The target is an AraC/XylS-type helix-turn-helix domain-containing protein from Anaeromicropila herbilytica, and the sequence used may be just one domain of it.

Target sequence: MIEGIAVNYYERIQKSIDFMEDNLENDIKVEAIAKEAFISASSFYRIFFSITGYQAKEYLINRRISRASKDLKEEQSKVME

The site was a mostly helical surface, and the binder was a 120-residue nanobody, numbered here sequentially along its chain rather than by an antibody scheme.

Starting binder: QVQLQESGGGLVQAGGSLRLSCAASGSTIDRYDMGWYRQAPGKEREFVAGINVLGRTKYADSVKGRFTISRDNDTVYLQMNSLKPEDTAVYYCAAGRPIYSLLRGEFPYWGQGTQVTVSS

Here is the predicted structure of the unmutated complex.
């Protein structure tokens, strides 16, 4: 990883992650995610993977499943009490 | 605002096992990377193990094969097997944002620590 470039893209990629986290329940497209990072959609896929080691789609899908599982467990706990 | 509380520490003989838990309060912790650090008396705090929001793990060389980090949404665990006297330390749970925590070592949230003591 190139340090000077990585510092700028870390912040941009973190913004794209924050956007995904704030919109887990919403229908969002990768183009909108890339826009939040101020990165073109074509460059975004490569840069996101380079920094994080996973694809943005993988992140979003796994986070949606995880949040849904958490919500379901919390509803089950309320019923059991 | 995130608050972390460790449990599961104690005294154990060499070769034994312990399981540490870290409970988080703050309903958004499932979006954070989590890690374990330890600090022995007179030494600097050092990384032990980390787990990202997707469940991918990272370990210090000194604990690979003996320790296993895992998580469910708001709780992270550290299973410690084949414990050695040099594992004696206060163990701290940490949480941070995905890009900054495990990649850059920047954890803004820390627990109070739990003592692990391994006797020979």
């Amino acid at each position: 990883m190139i340090e000077g470039i990585a510092v700028n893209y870390y912040e941009r990629i973190q913004k794209s992650i924050d956007f995904m986290e704030d919109n887990l329940e919403n229908d969002i497209k990768v183009e909108a995610i890339a826009k939040e990072a101020f990165i073109s959609a074509s460059s975004f896929y490569r840069i996101f993977f380079s920094i994080t080691g996973y694809q943005a789609k993988e992140y979003l899908i796994n986070r949606r499943i995880s949040r849904a599982s958490k919500d379901l467990k919390e509803e089950q706990s309320k019923v059991m009490e | 605002q995130v608050q972390l509380q460790e449990s599961g520490g104690g005294l154990v003989q060499a070769g034994g096992s312990l399981r540490l838990s870290c409970a988080a309060s703050g309903s958004t912790i499932d979006r954070y990377d989590m890690g374990w650090y330890r600090q022995a008396p007179g030494k600097e705090r050092e990384f032990v193990a980390g787990i990202n929001v997707l469940g991918r793990t990272k370990y210090a060389d000194s604990v690979k094969g003996r320790f296993t980090i895992s998580r469910d949404n708001d709780t992270v665990y550290l299973q410690m097997n084949s414990l050695k006297p040099e594992d004696t330390a206060v163990y701290y749970c940490a949480a941070g944002r995905p890009i900054y925590s495990l990649l850059r070592g920047e954890f803004p949230y820390w627990g109070q620590g739990t003592q692990v003591t391994v006797s020979s």

All the structures and changes in binding described here were predicted, and none was measured.

At the start, the binder's CDR1 met the target's charged residues, with D30 pairing with R63 and R67, and R31 with D18 and D22. CDR2 lay against the target's Y54, E58 and Y59, while CDR3 covered its Y10, I13, Q14 and I17. Each trial altered the best design so far, called the parent. Changes always refer to the binder, and the residues they touch belong to the target.

Trial 1 made P98→V and I99→V in CDR3, and the modelled interaction got stronger. V98 stayed against I17 and added a backbone hydrogen bond to Q14, plausibly because valine has the amide hydrogen that proline lacks. The smaller V99 kept Y10, I13 and Q14 but exchanged I17 for I51. The binder's R97 and Y100 also reached E11. Neither change could be credited alone, and both were carried forward in the new parent.

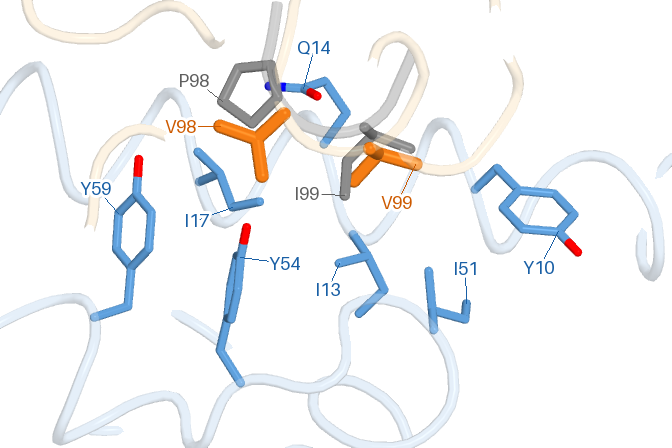
P98→V and I99→V near the target's Y10, Q14, I17 and I51, with old side chains gray, new ones orange and target residues blue. Only one of the repeated predictions is pictured each time, with dashes for its possible hydrogen bonds; the text counts only contacts that most of the models share.

Trial 2 combined D30→S, L54→I, V98→L and V99→L, and greatly underperformed the parent in silico. Neutral S30 replaced salt bridges to R63, R67 and K70 with a hydrogen bond to R63. I54 lost Y59 and N62, and both leucines lost their backbone bonds to Q14. The pose shifted, bringing the binder's R31 near the like-charged R63, so the damage appeared widespread.

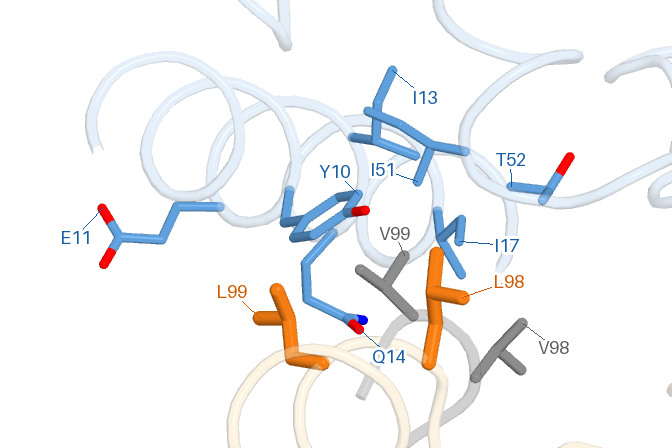
V98→L and V99→L beside the target's Y10, I13, Q14 and I17.

Trial 3 introduced V53→L, R56→F, R97→L and V99→E, which were expected to reduce affinity sharply. The complex could not be modelled with confidence, so the new contacts were unknown. In the parent, V53 had rested on Y59 and R63, and the arginines had paired with E58 and E11. Removing those charges while placing a carboxylate near I13 and I51 may have been costly.

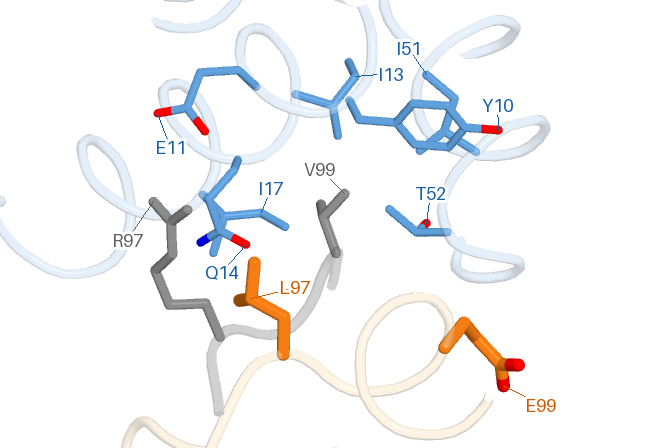
R97→L and V99→E laid onto the parent's pose, near the target's E11, I13, Q14 and I51.

In trial 4, L54→R, R56→L, Y100→P and L103→F made the modelled interaction much weaker, again without a reliable pose. The parent's L54 had packed against the target's Y54 and Y59, a surface probably less suited to a charged group. Proline could not supply Y100's side-chain hydrogen bond to E11, and phenylalanine added bulk where L103 had met the target's T52.

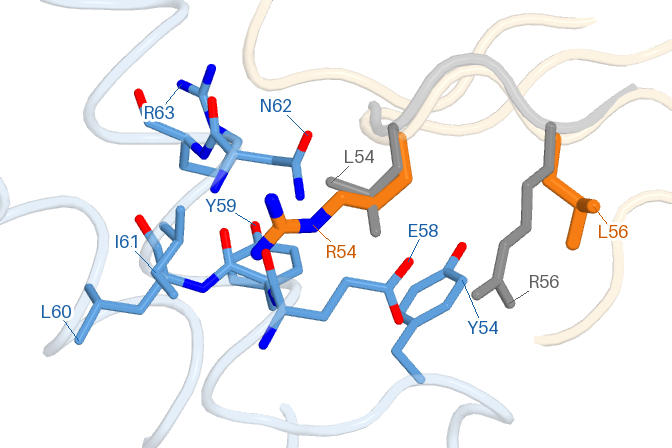
L54→R and R56→L laid onto the parent's pose, near the target's Y54, E58, Y59 and N62.

Trial 5 tried R31→K, V98→I, Y100→N and R104→Y, and predicted affinity fell steeply. Although still positive, K31 lost the salt bridges to D18 and D22, suggesting that arginine's reach and broad guanidinium group mattered. N100 made no lasting contact where tyrosine had covered Y10 and Q14. I98 kept I17 but not the backbone bond to Q14, while Y104 added a hydrogen bond to Y10.

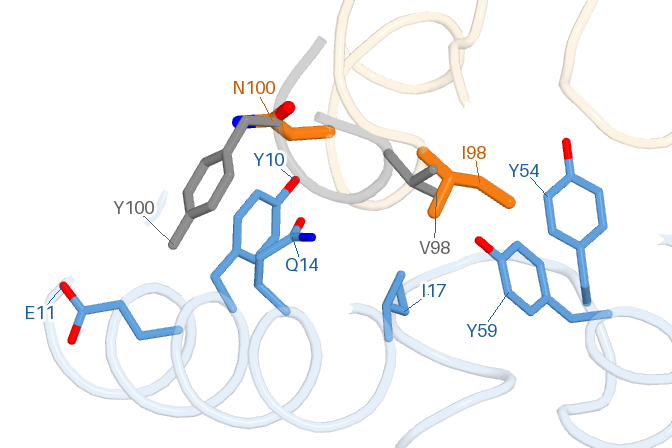
V98→I and Y100→N near the target's Y10, E11, Q14 and I17.

With R31→K, N52→F, V53→Y and R97→Y, trial 6 fell far below the parent in silico. No trustworthy pose emerged. The changes removed the arginines facing D18, D22 and E11, along with the group on N52 that had hydrogen-bonded to the target's Y54. Adjacent aromatic rings in CDR2 may also have crowded the surface around Y59.

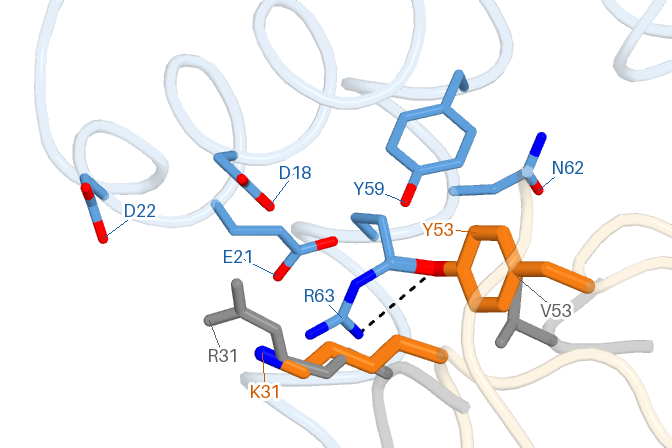
R31→K and V53→Y with the target's D18, D22, Y59 and R63.

Trial 7 paired N52→F with R104→Y, and the modelled interaction got weaker. F52 only grazed the target's Y54, where asparagine had both packed and hydrogen-bonded, and the neighbouring R56 lost its salt bridge to E58. Y104 lay against Y10 as arginine had. The contacts therefore pointed toward CDR2, although the changes were not tested separately.

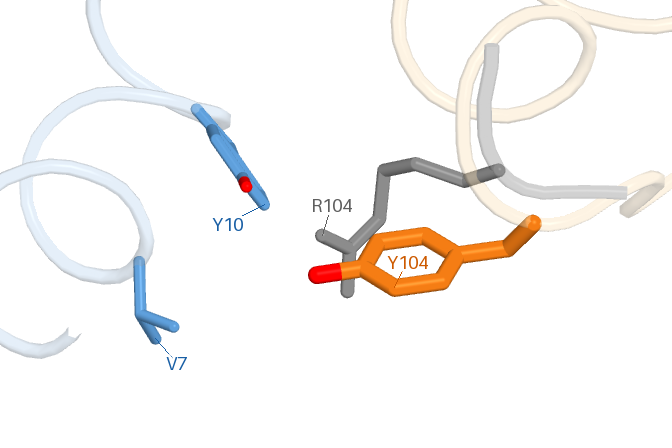
R104→Y beside the target's V7 and Y10.

Trial 8 brought together D33→K, R56→K, R97→K and V99→T, and was expected to reduce affinity greatly. Position 33 had hardly touched the target and gained nothing. K56 lost arginine's bonds to E58 and the target's G53 backbone, while K97 switched from E11 to D18. T99 hydrogen-bonded to Q14 but gave up the packing on Y10, I13 and I51. Threonine has nearly valine's shape, so its polarity was a plausible cause of that loss.

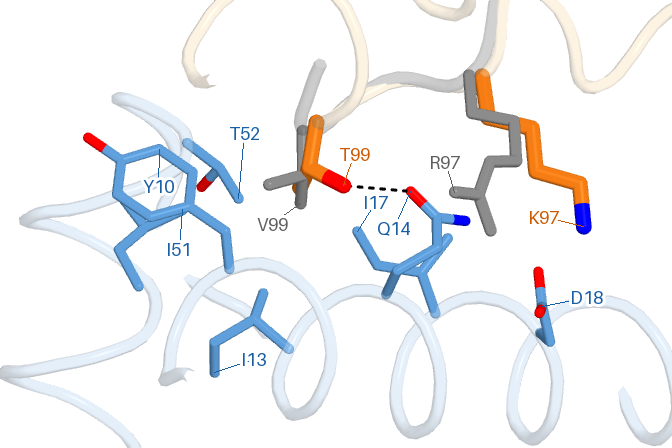
R97→K and V99→T near the target's Y10, I13, Q14, D18 and I51.

Trial 9 made V98→P and V99→L, and the design underperformed badly in silico. P98 lost its packing on I17 and the backbone bond to Q14. L99 actually touched more of the target than valine had, adding I17 and T52, but the binder's N52 lost its hydrogen bond to the target's Y54, and L103 left T52. Leucine may have fitted at its neighbours' expense, a reminder that more contacts need not mean a better design.

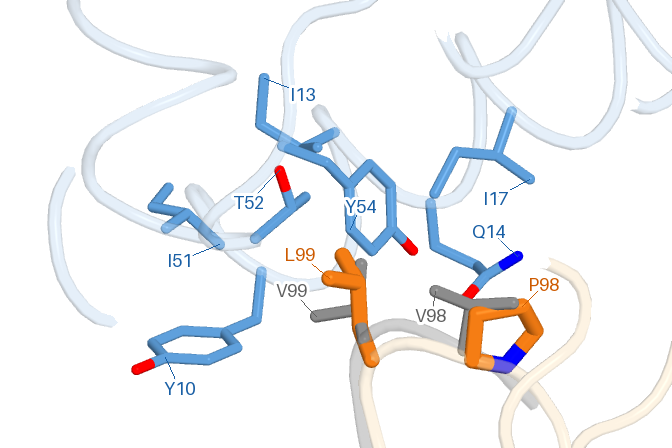
V98→P and V99→L among the target's I13, Q14, I17, I51 and T52.

For trial 10, the changes were R31→H, D33→P, R97→N and Y100→W, and predicted binding weakened severely. The binder could not be placed with confidence. Mostly neutral histidine and neutral asparagine were unlikely to replace the arginines' salt bridges to D18, D22 and E11. Proline could also have strained CDR1, and tryptophan needed more room beside Y10 and Q14.

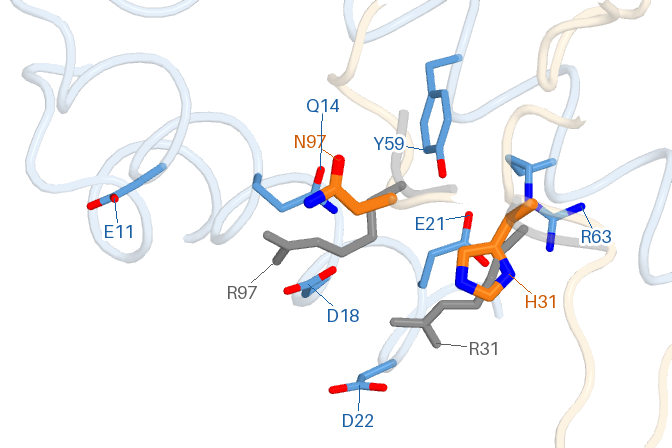
R31→H and R97→N with the target's E11, Q14, D18 and D22.

Trial 11 used D30→F and R56→G, which left the modelled interaction much weaker. F30 packed on R67 and made a backbone hydrogen bond to R63, but the salt bridges to that basic patch were gone. Glycine lost all of R56's hold on the target's G53, Y54 and E58. The ring's packing apparently could not repay these losses.

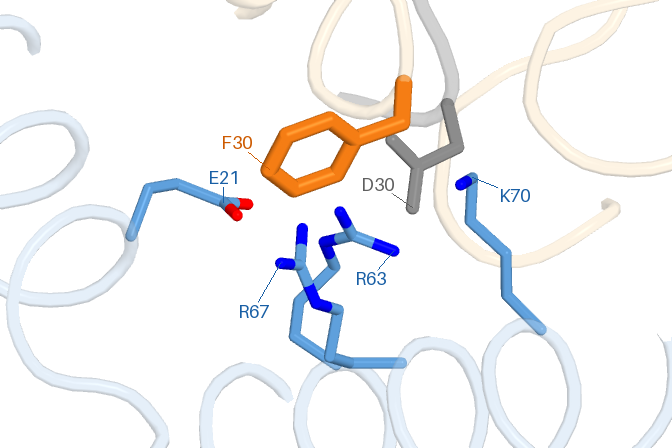
D30→F facing the target's R63, R67 and K70.

Trial 12 changed R31→Q, V98→A, Y100→Q and L103→Q, with a large drop in expected affinity. Q31 still touched E21 but could not form salt bridges with D18 and D22. A98 no longer reached I17, Q100 had no steady partner, and Q103 moved from the target's T52 to I51. Smaller or more polar side chains seemed to leave CDR3 poorly seated.

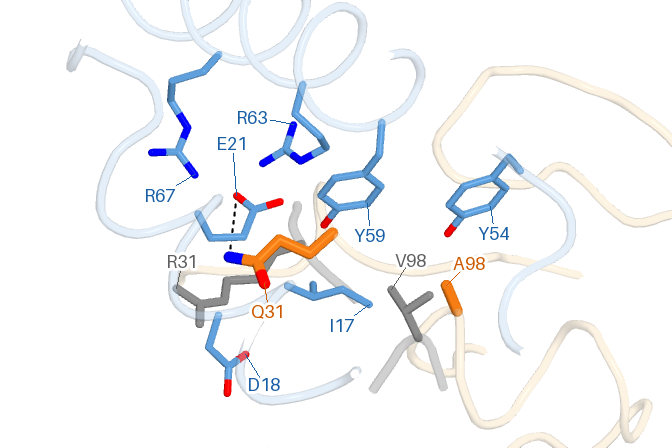
R31→Q and V98→A near the target's I17, D18, E21 and Y54.

In trial 13, D30→E and V99→P together fared far worse than the parent in silico. Glutamate preserved the charge but paired only with R63, losing R67 and K70, so the shorter aspartate may have fitted this patch better. P99 merely brushed the target. With no amide hydrogen, it could not donate a backbone bond, and valine's bond to Q14 disappeared.

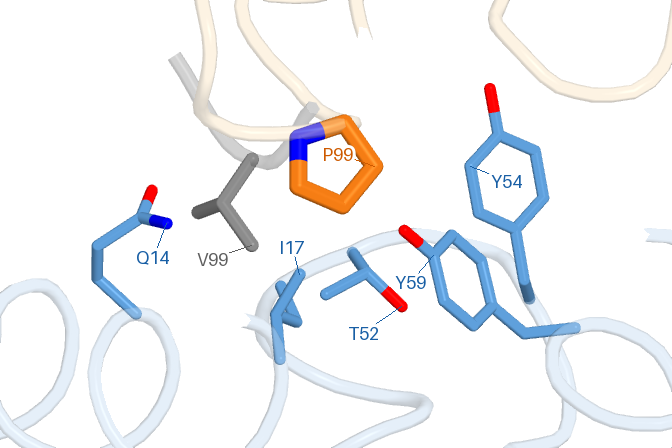
V99→P near the target's Q14, I17 and T52, with the parent binder laid onto the new pose.

Trial 14 combined R31→P with R104→I and was expected to reduce affinity substantially. I104 kept the contact with Y10, whereas P31 retained E21 but lost D18 and D22. The binder's N52 and V98 also lost their hydrogen bonds. Position 31 looked the likelier cause, through lost charge or an altered loop shape.

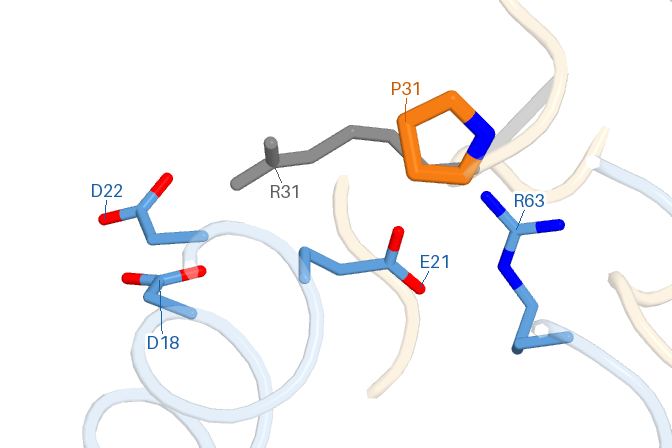
R31→P facing the target's D18, E21 and D22.

Trial 15 made T28→D, N52→D, V98→P and Y100→I, and the design outperformed the parent in silico. Where threonine had made no steady contact, D28 formed a salt bridge with R67, adding negative charge at the basic patch. D52 kept the hydrogen bond and packing with the target's Y54. P98 stayed on I17 without the backbone bond to Q14, and I100 gave up the bonds to E11 but packed on Y10, Q14 and I17.

Around them, V99 now lay against the target's I17, T52, Y54 and Y59, and R97 paired with both E11 and D18. R56 lost E58 and moved its hydrogen bond from the target's G53 backbone to that of T52. The gain could not be assigned to one change, and all four were carried forward in the new parent.

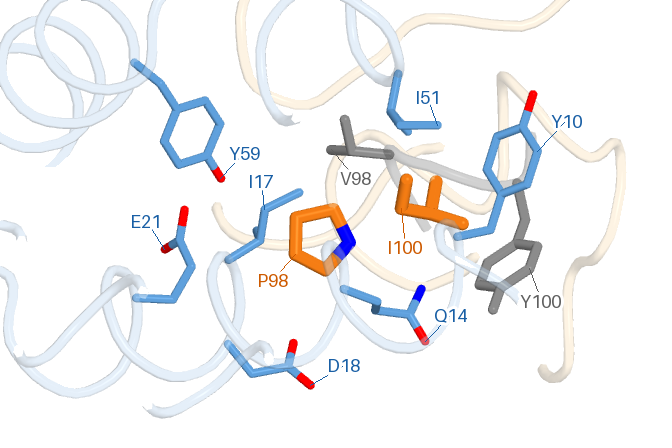
V98→P and Y100→I near the target's Y10, Q14 and I17.

Trial 16 applied D30→S, D52→N, V99→L and I100→L, and the modelled interaction became far weaker. S30 lost the salt bridges to R63 and R67, and N52 kept its hydrogen bond to the target's Y54 but not its packing. Both leucines held their predecessors' contacts, with L99 adding F48 and L100 adding the target's T52. As R31 also lost D18, the extra packing seemed insufficient to offset the losses in CDR1.

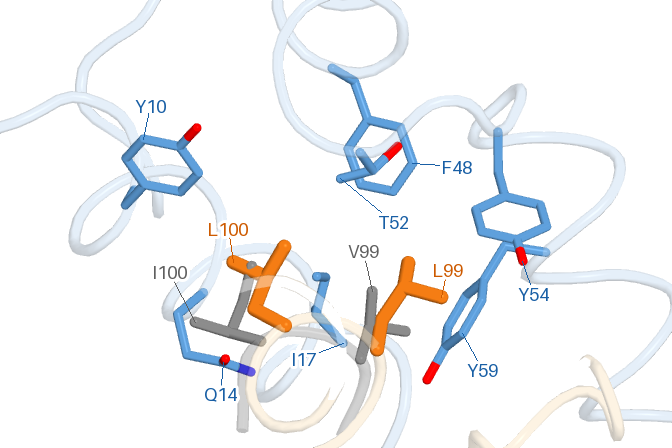
V99→L and I100→L among the target's Y10, I17, F48 and T52.

Trial 17 tested R31→H, L54→Y, R97→T and I100→K, and predicted affinity dropped sharply. There was no dependable pose to inspect. The arginines serving E11, D18 and D22 were both gone, lysine brought charge where isoleucine had covered Y10 and I17, and tyrosine enlarged the side chain facing Y59 and N62. Any of these could have contributed.

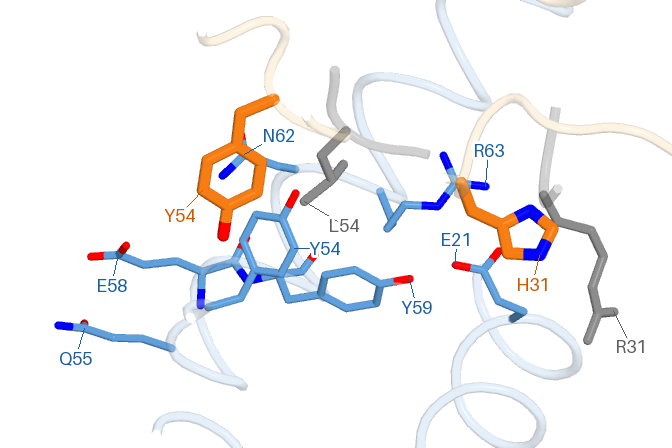
R31→H and L54→Y with the target's E21, Y54, Y59 and N62.

With L54→F and R56→L, trial 18 underperformed the parent in silico. F54 kept leucine's contacts with the target's Y54, Y59, N62 and R63, so a ring could fit there. L56 lost the hydrogen bond to the target's T52 backbone and scarcely reached Y54. That loss, or the loosening of the binder's D52, V53 and V99, may explain the result.

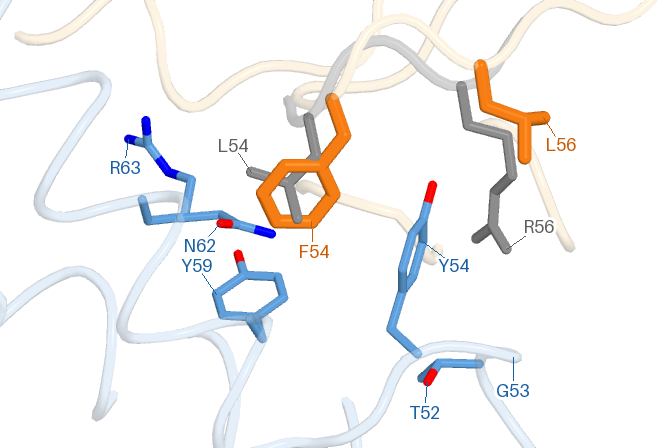
L54→F and R56→L near the target's T52, Y54, Y59 and N62.

Trial 19 made D52→A, L54→Y, R56→Y and R104→F, and the modelled interaction weakened greatly. A52 lost its hold on the target's Y54. The tyrosine at binder position 54 touched only that residue, and the one at 56 barely did, while F104 left Y10. V99 also lost the target's Y54 and Y59, suggesting that the added rings disturbed the packing rather than extending it.

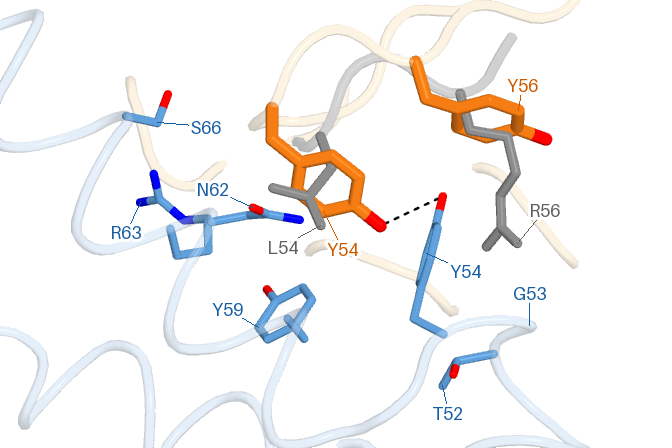
L54→Y and R56→Y near the target's T52, Y54, Y59 and R63.

The best design overall was the one from trial 15, which had a confidently modelled interface and far outperformed the start in silico. It differed from the start by T28→D, N52→D, I99→V and Y100→I, with position 98 back at proline.

Final binder: QVQLQESGGGLVQAGGSLRLSCAASGSDIDRYDMGWYRQAPGKEREFVAGIDVLGRTKYADSVKGRFTISRDNDTVYLQMNSLKPEDTAVYYCAAGRPVISLLRGEFPYWGQGTQVTVSS

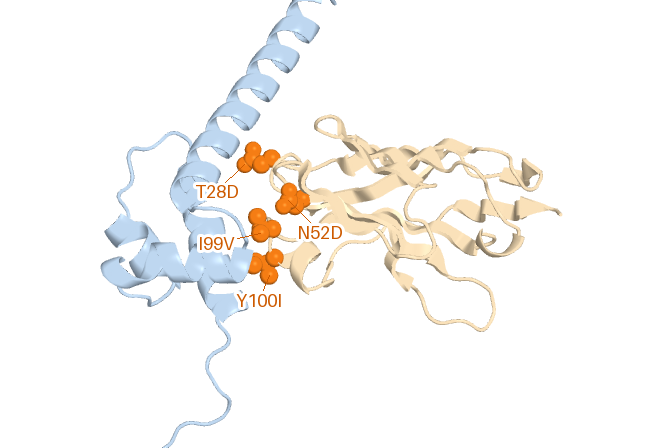
The whole final complex, with the target pale blue, the binder pale orange and side chains that differ from the start as orange spheres.

Because changes always came in groups, the preferences at individual positions are inferences. The predictions favor matching the target's charges, with aspartates at binder positions 28 and 30 facing the basic patch of R63, R67 and K70, and arginines at 31 and 97 facing E11, D18 and D22. In CDR2, they favor aspartate or asparagine at 52 to hydrogen-bond with the target's Y54, valine at 53 and leucine at 54 against Y59, and arginine at 56 to reach the target's loop backbone.

In CDR3, they favor nonpolar cover for Y10, Q14 and I17: proline or valine at 98 depending on its neighbours, compact valine at 99, and isoleucine or tyrosine at 100. They weigh against replacing the key arginines, even with lysine, against neutralizing or lengthening D30, and against adding aromatic bulk to CDR2. Leucine, proline or polar residues at 99, and charged or amide side chains at 100, also appeared only in designs predicted to bind much more weakly.